Target, a bacterial glutathione peroxidase: MDQHSIYQLRAKNMAGEEISLEKYRGKVVLIVNTASKCGQAPQLEKLEELYQDYKKDGFVVLGFPCGQFAGQEPLEGEDIAEYCQINYGVSFPMFDKVDVRGPNTHPVFRFMASRQKNGKFSVRPWWNYYKFLVGRDGKVIDYWITYTQPDVPRIRKTIEKALAVGTPVE

Starting minibinder: PEELFNDPDLTPEQQQLFRDFFEAMQKYRRAKARGNEEEVAETIEKLEALQKAADDVGADALLTDFFAQ

Computed backbone of the complex, before any changes:
Amino acid sequence: MDQHSIYQLRAKNMAGEEISLEKYRGKVVLIVNTASKCGQAPQLEKLEELYQDYKKDGFVVLGFPCGQFAGQEPLEGEDIAEYCQINYGVSFPMFDKVDVRGPNTHPVFRFMASRQKNGKFSVRPWWNYYKFLVGRDGKVIDYWITYTQPDVPRIRKTIEKALAVGTPVE
Amino acid sequence: PEELFNDPDLTPEQQQLFRDFFEAMQKYRRAKARGNEEEVAETIEKLEALQKAADDVGADALLTDFFAQ
Repeated sequence: MDQHSIYQLRAKNMAGEEISLEKYRGKVVLIVNTASKCGQAPQLEKLEELYQDYKKDGFVVLGFPCGQFAGQEPLEGEDIAEYCQINYGVSFPMFDKVDVRGPNTHPVFRFMASRQKNGKFSVRPWWNYYKFLVGRDGKVIDYWITYTQPDVPRIRKTIEKALAVGTPVE
Repeated sequence: PEELFNDPDLTPEQQQLFRDFFEAMQKYRRAKARGNEEEVAETIEKLEALQKAADDVGADALLTDFFAQ
């Protein structure tokens, strides 16, 4: 039973195709609402560093562009991914632009906003670059706010602990 | 801002969290302006702790909605 997991959720990729988040079953997933023109956009480089450091162990970052905060995501579709790749070296998956609050909130962020759905917290981003960690079982572990840099030791330790679950060390 | 923090639909604990969050945000802004990296890090940790405390008392959506305006 996938109660409280992300695996029933879907999101559109940059080509407009619905991707089931079950695609990431068994991986530790960091979900981030991004904005390419935000003063915090250098976090994208640190997120890429985390992705490269841990991807071989089953870690992935999922970027969800959002234009709701001061209009700081003015680009659309594949232009977002291209801009982030060129300027910050981003190679982790980026999804189509979404709302993270209000009546048109994307199901992924509705999930994060409802303790009843996710079993742990009720959090809606109030700015860019909230970071939500999801374990190998698809259940939320923790989150960090805009100003917490993605590479701080407490985030790295939490990722490493989550990766250690269900993966025997040989 | 004080009138918003004294909303009668909020519990006293929720009202205090709004005041604490507002004060912490102002400290963060001042620390950034001064370039004091240690004080910046301390205020970021305080802001994050306050966000998580708001979640524990059911005020996180109200807090985030208020500051997203």

The target site combines strand residues (Tyr130 and Asp142 to Trp144) with loops carrying Arg101, Lys120 to Trp126, Ile145, Tyr147 and Thr148. Gln40, Arg115 and Arg154 contribute from helices. Every structure here is a computer model, and the effects on binding are predicted from those models, not measured. Edited residues belong to the binder, and the residues they touch belong to the target. Each candidate is built on the incumbent, the best design so far, and compared with it.

Candidate 1 makes Thr64→Glu and Asp65→Glu in helix 4. The starting design has no reliable docked position, so neither old residue has a known partner. The pair comes out behind in the prediction. This model is just as unsettled, leaving no contacts to explain why.

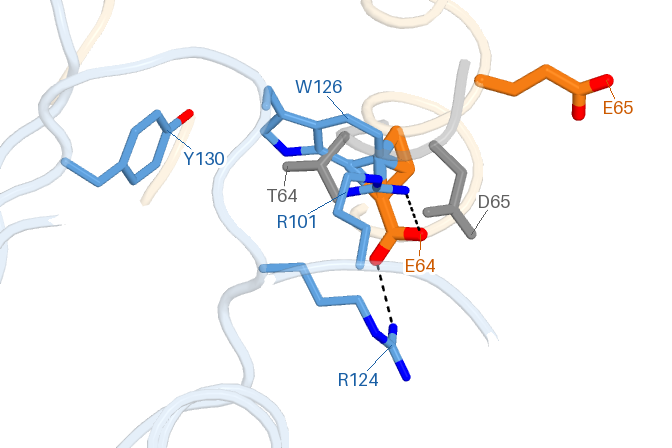
Thr64→Glu and Asp65→Glu with target Arg101, Arg124, Trp126 and Tyr130; old side chains are gray, new ones orange and target residues blue. Throughout, dashed lines are the polar contacts of just the one model drawn; the text follows the consensus of the predictions, so the two can differ.

Candidate 2 tries Phe67→Met, also in helix 4 and without known contacts. It is predicted to be helpful and becomes the incumbent. There is now a credible pose, with Met67 against Trp126. A flexible hydrophobic chain may fit the indole more easily than a rigid ring does.

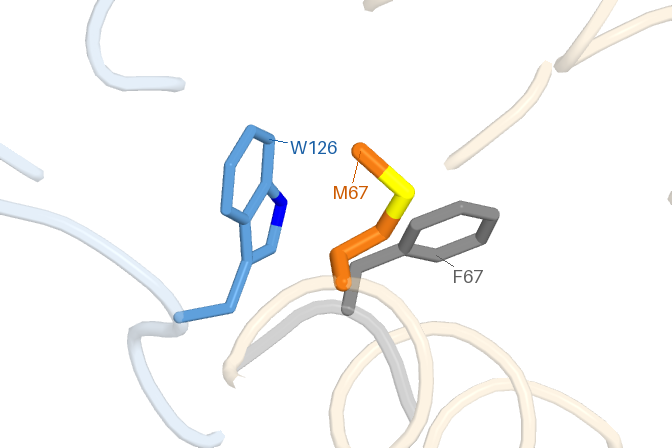
Phe67→Met beside target Trp126.

Candidate 3 combines Ile44→Val in helix 3 with Ala61→Asp in helix 4. Ile44 rests on Tyr147 and Thr148, while Ala61 only grazes Arg124. The result is expected to be a stronger binder, and both edits carry forward. Val44 keeps the same partners, and Asp61 forms a salt bridge with Arg124. That charge pairing is a plausible cause, though the edits are not tested separately.

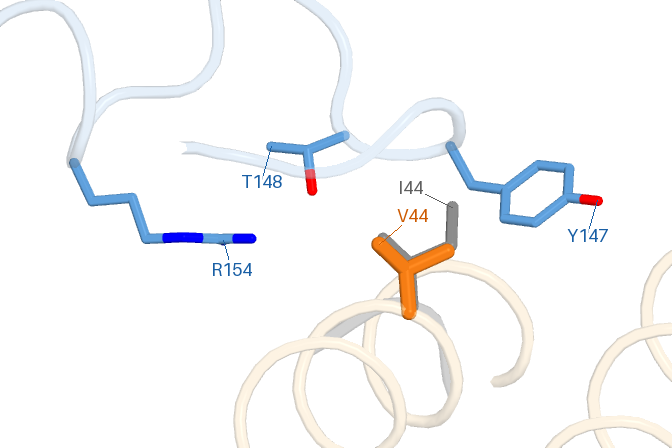
Ile44→Val with target Tyr147, Thr148 and Arg154.

Candidate 4 has Tyr28→Leu in helix 2 and Asp65→Met. Tyr28 lies against Tyr147, and Asp65 forms salt bridges with Arg101 and Arg124. This one comes out far behind in the prediction. Leu28 still reaches Tyr147, but Met65 finds no lasting partner, and binder Ala68 loses Arg101 and Trp126. Removing an acid from between the arginines probably costs more than removing the ring.

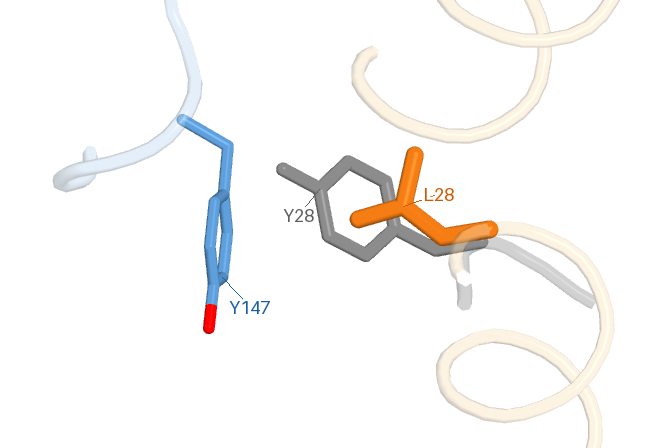
Tyr28→Leu beside target Tyr147.

Candidate 5 is Asp56→Tyr, at a helix 3 position that only brushes Arg115. The edit is predicted to be harmful. Tyr56 gains no real hold on the arginine, binder Gln51 shifts its packing from Tyr130 to Tyr143 and Ile145, and Ala68 again loses its partners. Even a loosely placed acid may be useful near a positive charge.

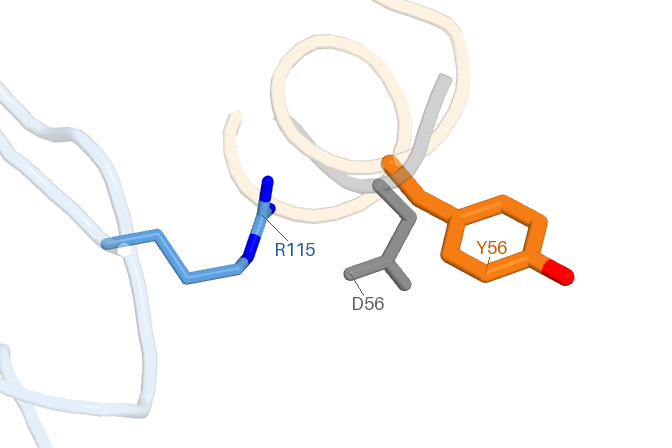
Asp56→Tyr beside target Arg115.

Candidate 6 pairs Gln51→Ala in helix 3 with Thr64→Glu. Gln51 hydrogen-bonds to Trp126 and Tyr130, while Thr64 hydrogen-bonds to Arg101 and leans on Trp126. A weaker binder is expected. Ala51 hardly reaches Trp126 and Ile145. Glu64 packs against Phe69 and Trp126 and gains a salt bridge to Arg101, but binder Asp65 loses its own, and binder Asp55 loses hydrogen bonds to Arg115 and Ser122. The new bridge may simply displace an old one, doing little to offset the missing glutamine.

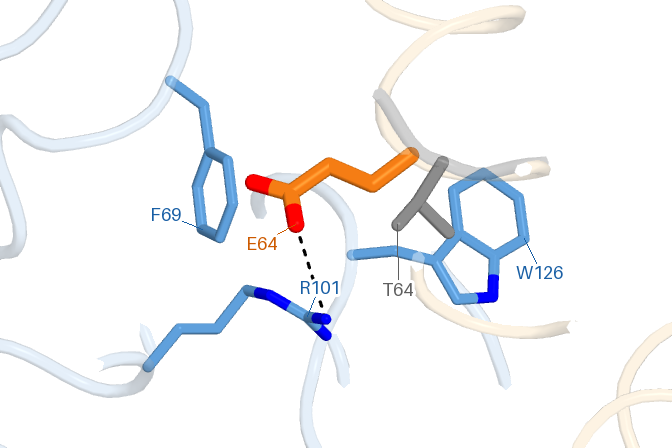
Thr64→Glu with target Phe69, Arg101 and Trp126, the old binder laid onto the new pose.

Candidate 7 brings Tyr28→Phe and Glu48→Asp. Tyr28 contacts Tyr147. Glu48, in helix 3, packs against Trp144 and Ile145, hydrogen-bonds to Thr148 and the Ile145 backbone, and forms a salt bridge with Arg154. The candidate comes out ahead in the prediction and takes over as incumbent. Both new residues keep those contacts, while binder Leu47, Gln51 and Asp55 gain packing on Ile145, Tyr143 and Ser122, respectively. The shorter acid may let helix 3 sit closer, although Phe28 could contribute too.

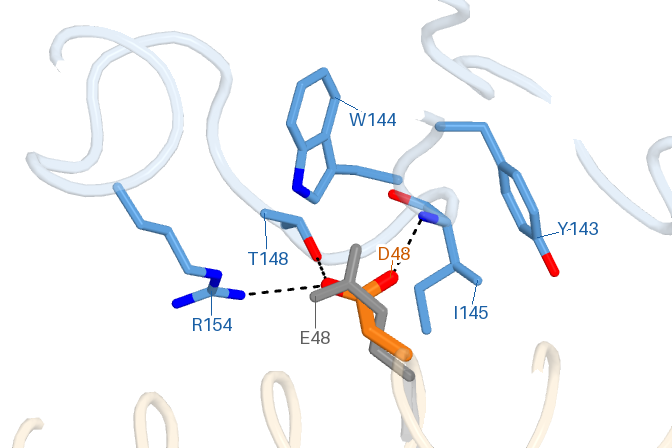
Glu48→Asp with target Tyr143, Trp144, Ile145, Thr148 and Arg154.

Candidate 8 makes Phe18→Leu in helix 2, Glu39→Gly in helix 3, and Thr64→Ser. Only Thr64 has regular partners, Arg101 and Trp126. Together the edits are predicted to be helpful, and all are kept. Leu18 and Gly39 stay off the target. Ser64 holds its hydrogen bond to Arg101 and trades the Trp126 packing for a hydrogen bond to the Arg124 backbone, while binder Asp60 gains one to Ser122. Dropping a methyl group may let helix 4 approach the loop, though serine's share is not isolated.

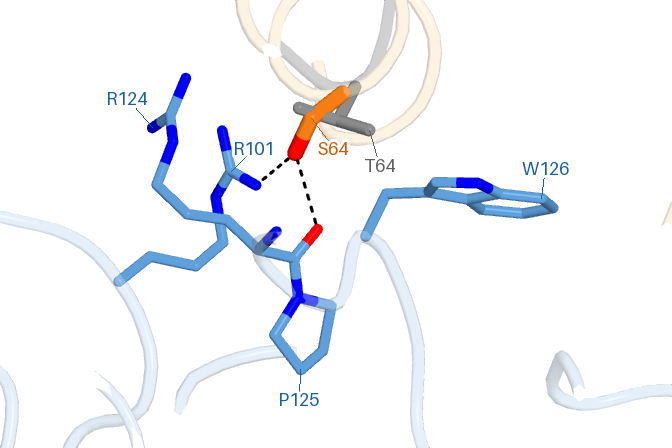
Thr64→Ser with target Arg101, Arg124, Pro125 and Trp126.

Candidate 9 changes helix 3 with Glu37→Lys, Glu45→Lys and Gln51→His. Glu37 has no consistent partner, and Glu45 lies against Arg154. Gln51 now packs on Val123, Tyr143 and Ile145 as well as hydrogen-bonding to Trp126 and Tyr130. The prediction puts this candidate far behind. His51 bonds to Tyr130 and Tyr143 but gives up Trp126 and Val123, and Lys45 sets a positive charge against Arg154. Either could be costly, whereas Lys37 stays out of contact.

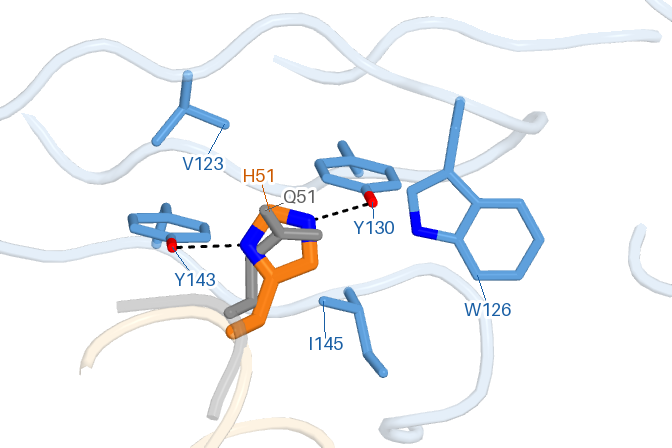
Gln51→His with target Val123, Trp126, Tyr130, Tyr143 and Ile145.

Candidate 10 couples Lys27→Ala, a helix 2 position without target contacts, with Glu45→Lys beside Arg154. It is expected to be a much weaker binder. Lys45 still touches Arg154, so repulsion is a reasonable suspect. Further along, binder Gln51 loses Val123, and Asp60 and Asp61 lose hydrogen bonds to Ser122 and Arg124.

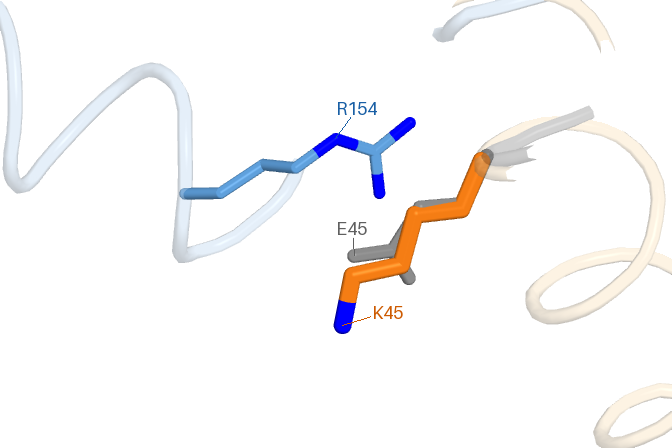
Glu45→Lys beside target Arg154.

Candidate 11 has Leu17→Ala and Gln26→Glu, both in helix 2 and clear of the target, plus Glu45→Lys at the Arg154 contact. The combination is predicted to be harmless, roughly level with the incumbent, which stays. Lys45 again meets Arg154, and binder Gln51, Asp60 and Asp61 each lose some contact. The contacts do not explain the tie. Glu26 might offset some added positive charge, but any penalty from Lys45 evidently depends on context.

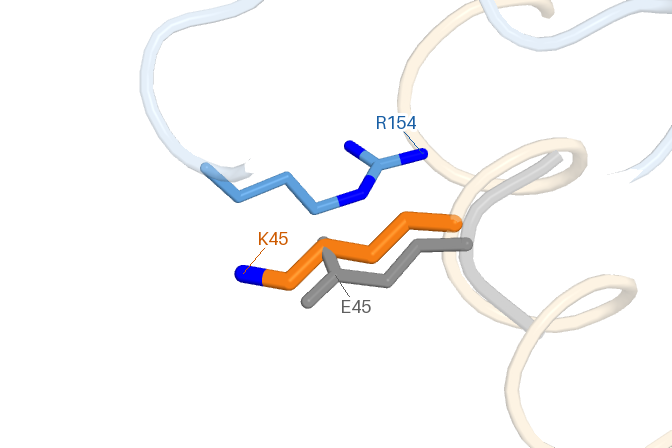
Glu45→Lys next to target Arg154.

Candidate 12 joins Glu23→Asp, at a non-contacting helix 2 position, to Gln51→His, where glutamine links Trp126 and Tyr130. It comes out behind in the prediction. Asp23 touches nothing steadily, and His51 again gains a bond to Tyr143 while losing Trp126 and Val123. Binder Asp55 and Asp60 lose contacts with Ser122, and Asp61 stops packing on Arg124, suggesting a looser hold on that loop.

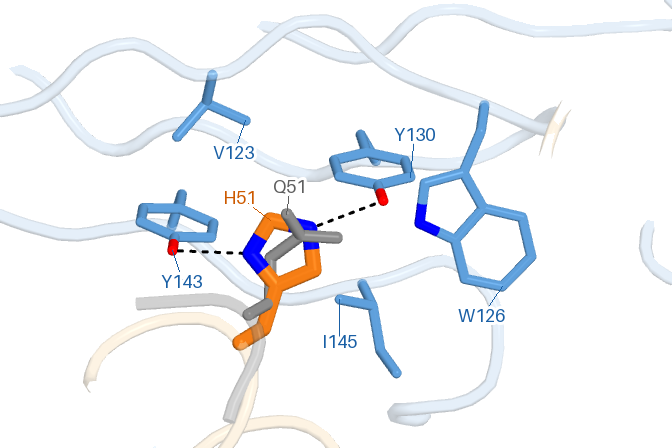
Gln51→His among target Val123, Trp126, Tyr130, Tyr143 and Ile145.

Candidate 13 tests Gln51→His alone, replacing the amide that bonds to Trp126 and Tyr130. The edit is predicted to be harmful. The same contacts change as in candidate 12, so histidine is enough to produce them. Glutamine's flexible reach probably lets it span loop and strand in a way that neither a rigid imidazole nor a short alanine can.

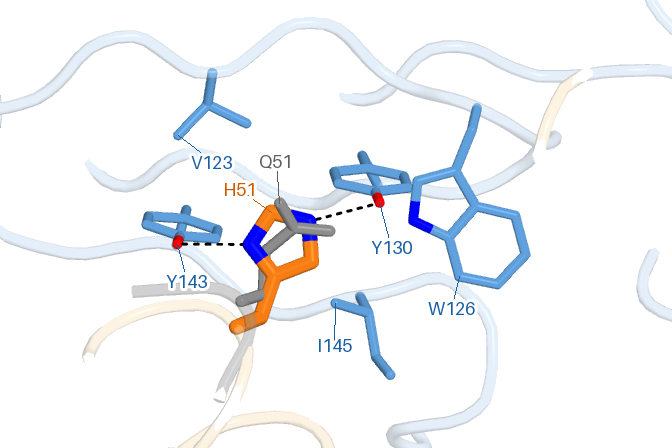
Gln51→His with target Val123, Trp126, Tyr130, Tyr143 and Ile145 around it.

Candidate 14 tests Glu45→Lys alone, at the position resting on Arg154. It falls far behind in the prediction. Lys45 keeps that contact, and binder Asp60 loses its bond to Ser122. The charge reversal is thus sufficient for a large predicted loss, probably through repulsion, though candidate 11 suggests other edits can mask it.

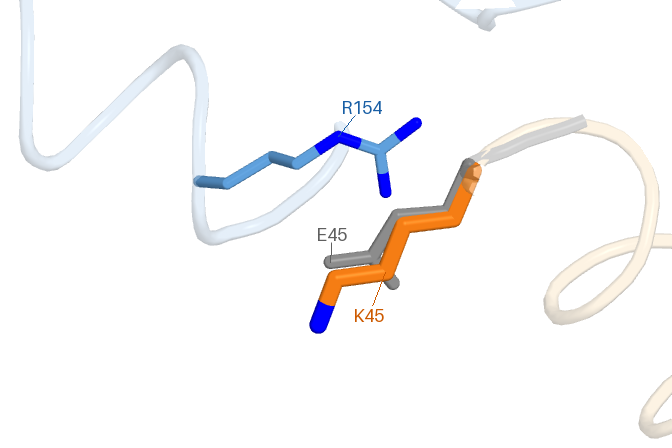
Glu45→Lys against target Arg154.

Candidate 15 makes Lys32→Arg in helix 2 and Gln51→His. Lys32 only skims Gln40, and Gln51 has its usual loop and strand partners. The expectation is a weaker binder. Arg32 merely grazes Tyr147. His51 and binder Lys52 add backbone hydrogen bonds with Tyr143, but binder Phe21 leaves Trp126, and Asp55 and Asp60 lose contacts with Ser122. Extra bonds to the strand apparently do not repay losses on the loop.

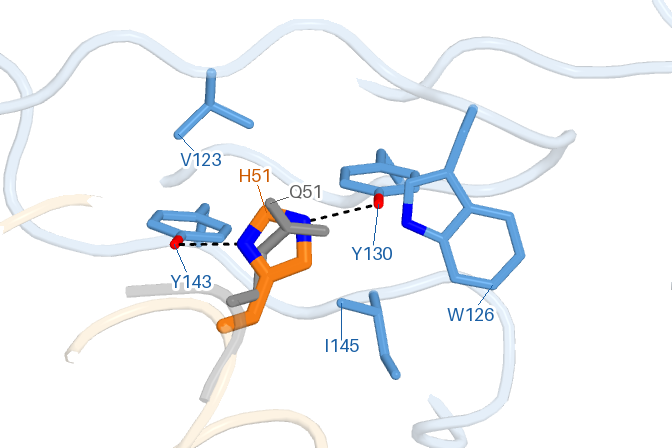
Gln51→His near target Val123, Trp126, Tyr130, Tyr143 and Ile145.

Candidate 16 combines Phe21→Tyr in helix 2, Asp61→Glu and Ser64→Phe. Phe21 sits on Trp126, Asp61 holds Arg124 through packing, a salt bridge and a backbone hydrogen bond, and Ser64 bonds to Arg101 and the Arg124 backbone. The set is predicted to be very harmful. Tyr21 scarcely meets Trp126, Glu61 makes only salt bridges, to Arg101 and Arg124, and Phe64 replaces hydrogen bonds with packing on Arg101 and Trp126. Binder Leu47 and Gln51 lose contacts too. The larger side chains may prop the interface open, but none can be singled out.

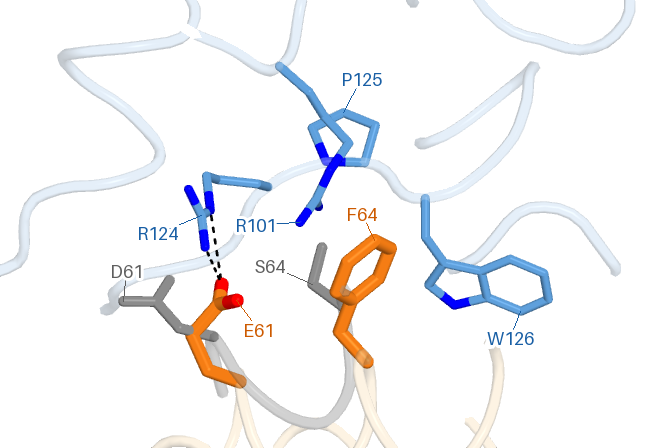
Ser64→Phe and Asp61→Glu with target Arg101, Arg124, Pro125 and Trp126.

Candidate 17 pairs Glu45→Lys, at Arg154, with Ala49→Glu, a helix 3 position without a partner. It is expected to bind much more weakly. Lys45 stays against Arg154, Glu49 engages nothing, and binder Asp61 and Asp65 lose interactions with Arg124. Simply adding an acid nearby does not seem to compensate for the lysine.

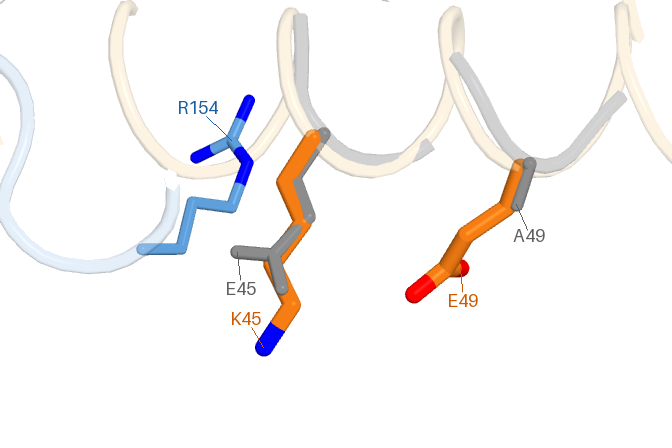
Glu45→Lys and Ala49→Glu with target Arg154.

Candidate 18 has Phe5→Leu, off the interface in helix 1, and Glu45→Lys at the Arg154 contact. In the prediction it lands far behind. Leu5 stays clear, Lys45 meets Arg154, and binder Asp60 and Asp61 lose hydrogen bonds to Ser122 and Arg124. The lysine could account for this, given its effect alone.

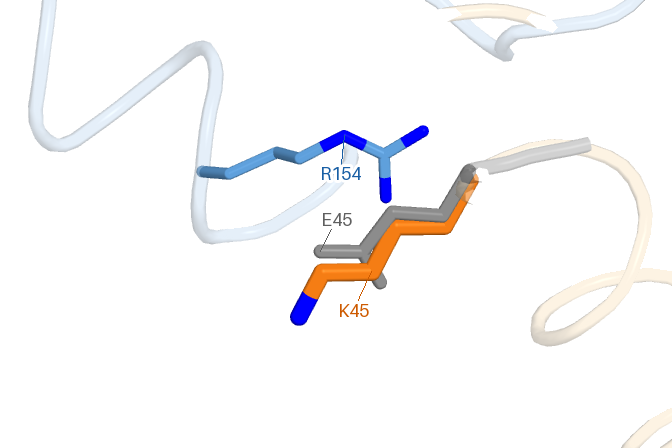
Glu45→Lys alongside target Arg154.

Candidate 19 makes Asp48→His, Gln51→His and Ala68→Val. Asp48 engages Trp144, Ile145, Thr148 and Arg154, Gln51 bridges loop and strand, and Ala68 in helix 4 nestles against Arg101 and Trp126. A far weaker binder is expected. The pose itself changes: His48 has no stable contact, His51 moves to Trp127 and Tyr147, and Val68 only brushes Gln149. Disturbing several anchors at once probably leaves too little to hold the original arrangement.

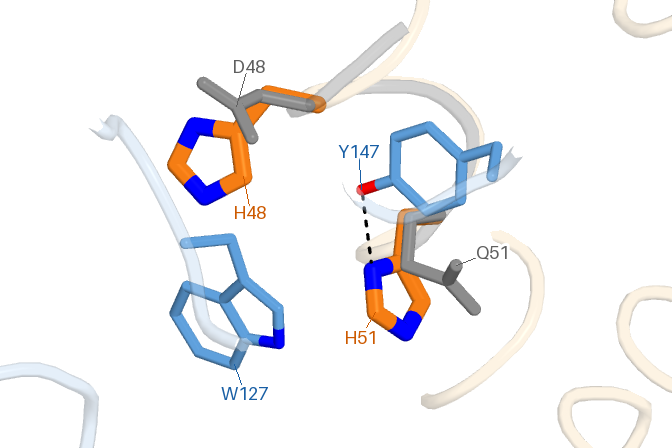
Gln51→His and Asp48→His with target Trp127 and Tyr147, the old binder laid onto the new pose.

The best design overall is candidate 8, which comes out far ahead of the start in the prediction and has a confidently modelled interface. It carries Phe18→Leu, Tyr28→Phe, Glu39→Gly, Ile44→Val, Glu48→Asp, Ala61→Asp, Thr64→Ser and Phe67→Met.

Its sequence: PEELFNDPDLTPEQQQLLRDFFEAMQKFRRAKARGNEEGVAETVEKLDALQKAADDVGADDLLSDFMAQ

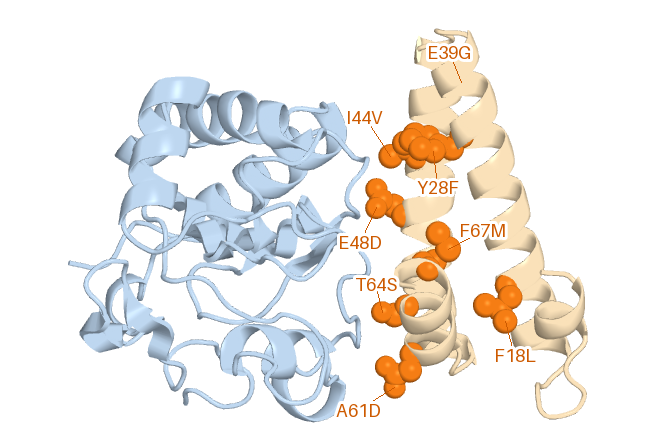
The whole final complex, with the target pale blue, the binder pale orange and side chains that differ from the start as orange spheres.

For this target, the predictions favor acids on helices 3 and 4 facing the arginines. Binder Asp48 pairs with Arg154, Asp55 and Asp56 with Arg115, Asp61 with Arg124, and Asp65 with Arg101 and Arg124. Binder Lys52 supplies the opposite charge for target Asp142. Along the target's 122–126 loop, they favor hydrogen-bonding side chains: a flexible Gln51 and compact Asp60 and Ser64. Hydrophobic packing completes the interface, with binder Phe21, Met67 and Ala68 on Trp126, Phe28 and Val44 on Tyr147, and Leu47 on Ile145.

The clearest things to avoid in these predictions, each tested alone, are histidine at binder position 51, tyrosine at 56 and lysine at 45, although the lysine is tolerated in one combination. With less certainty, because the edits come in groups, the predictions also disfavor removing the acid at 48 or 65, shortening 51, and enlarging 61 or 64.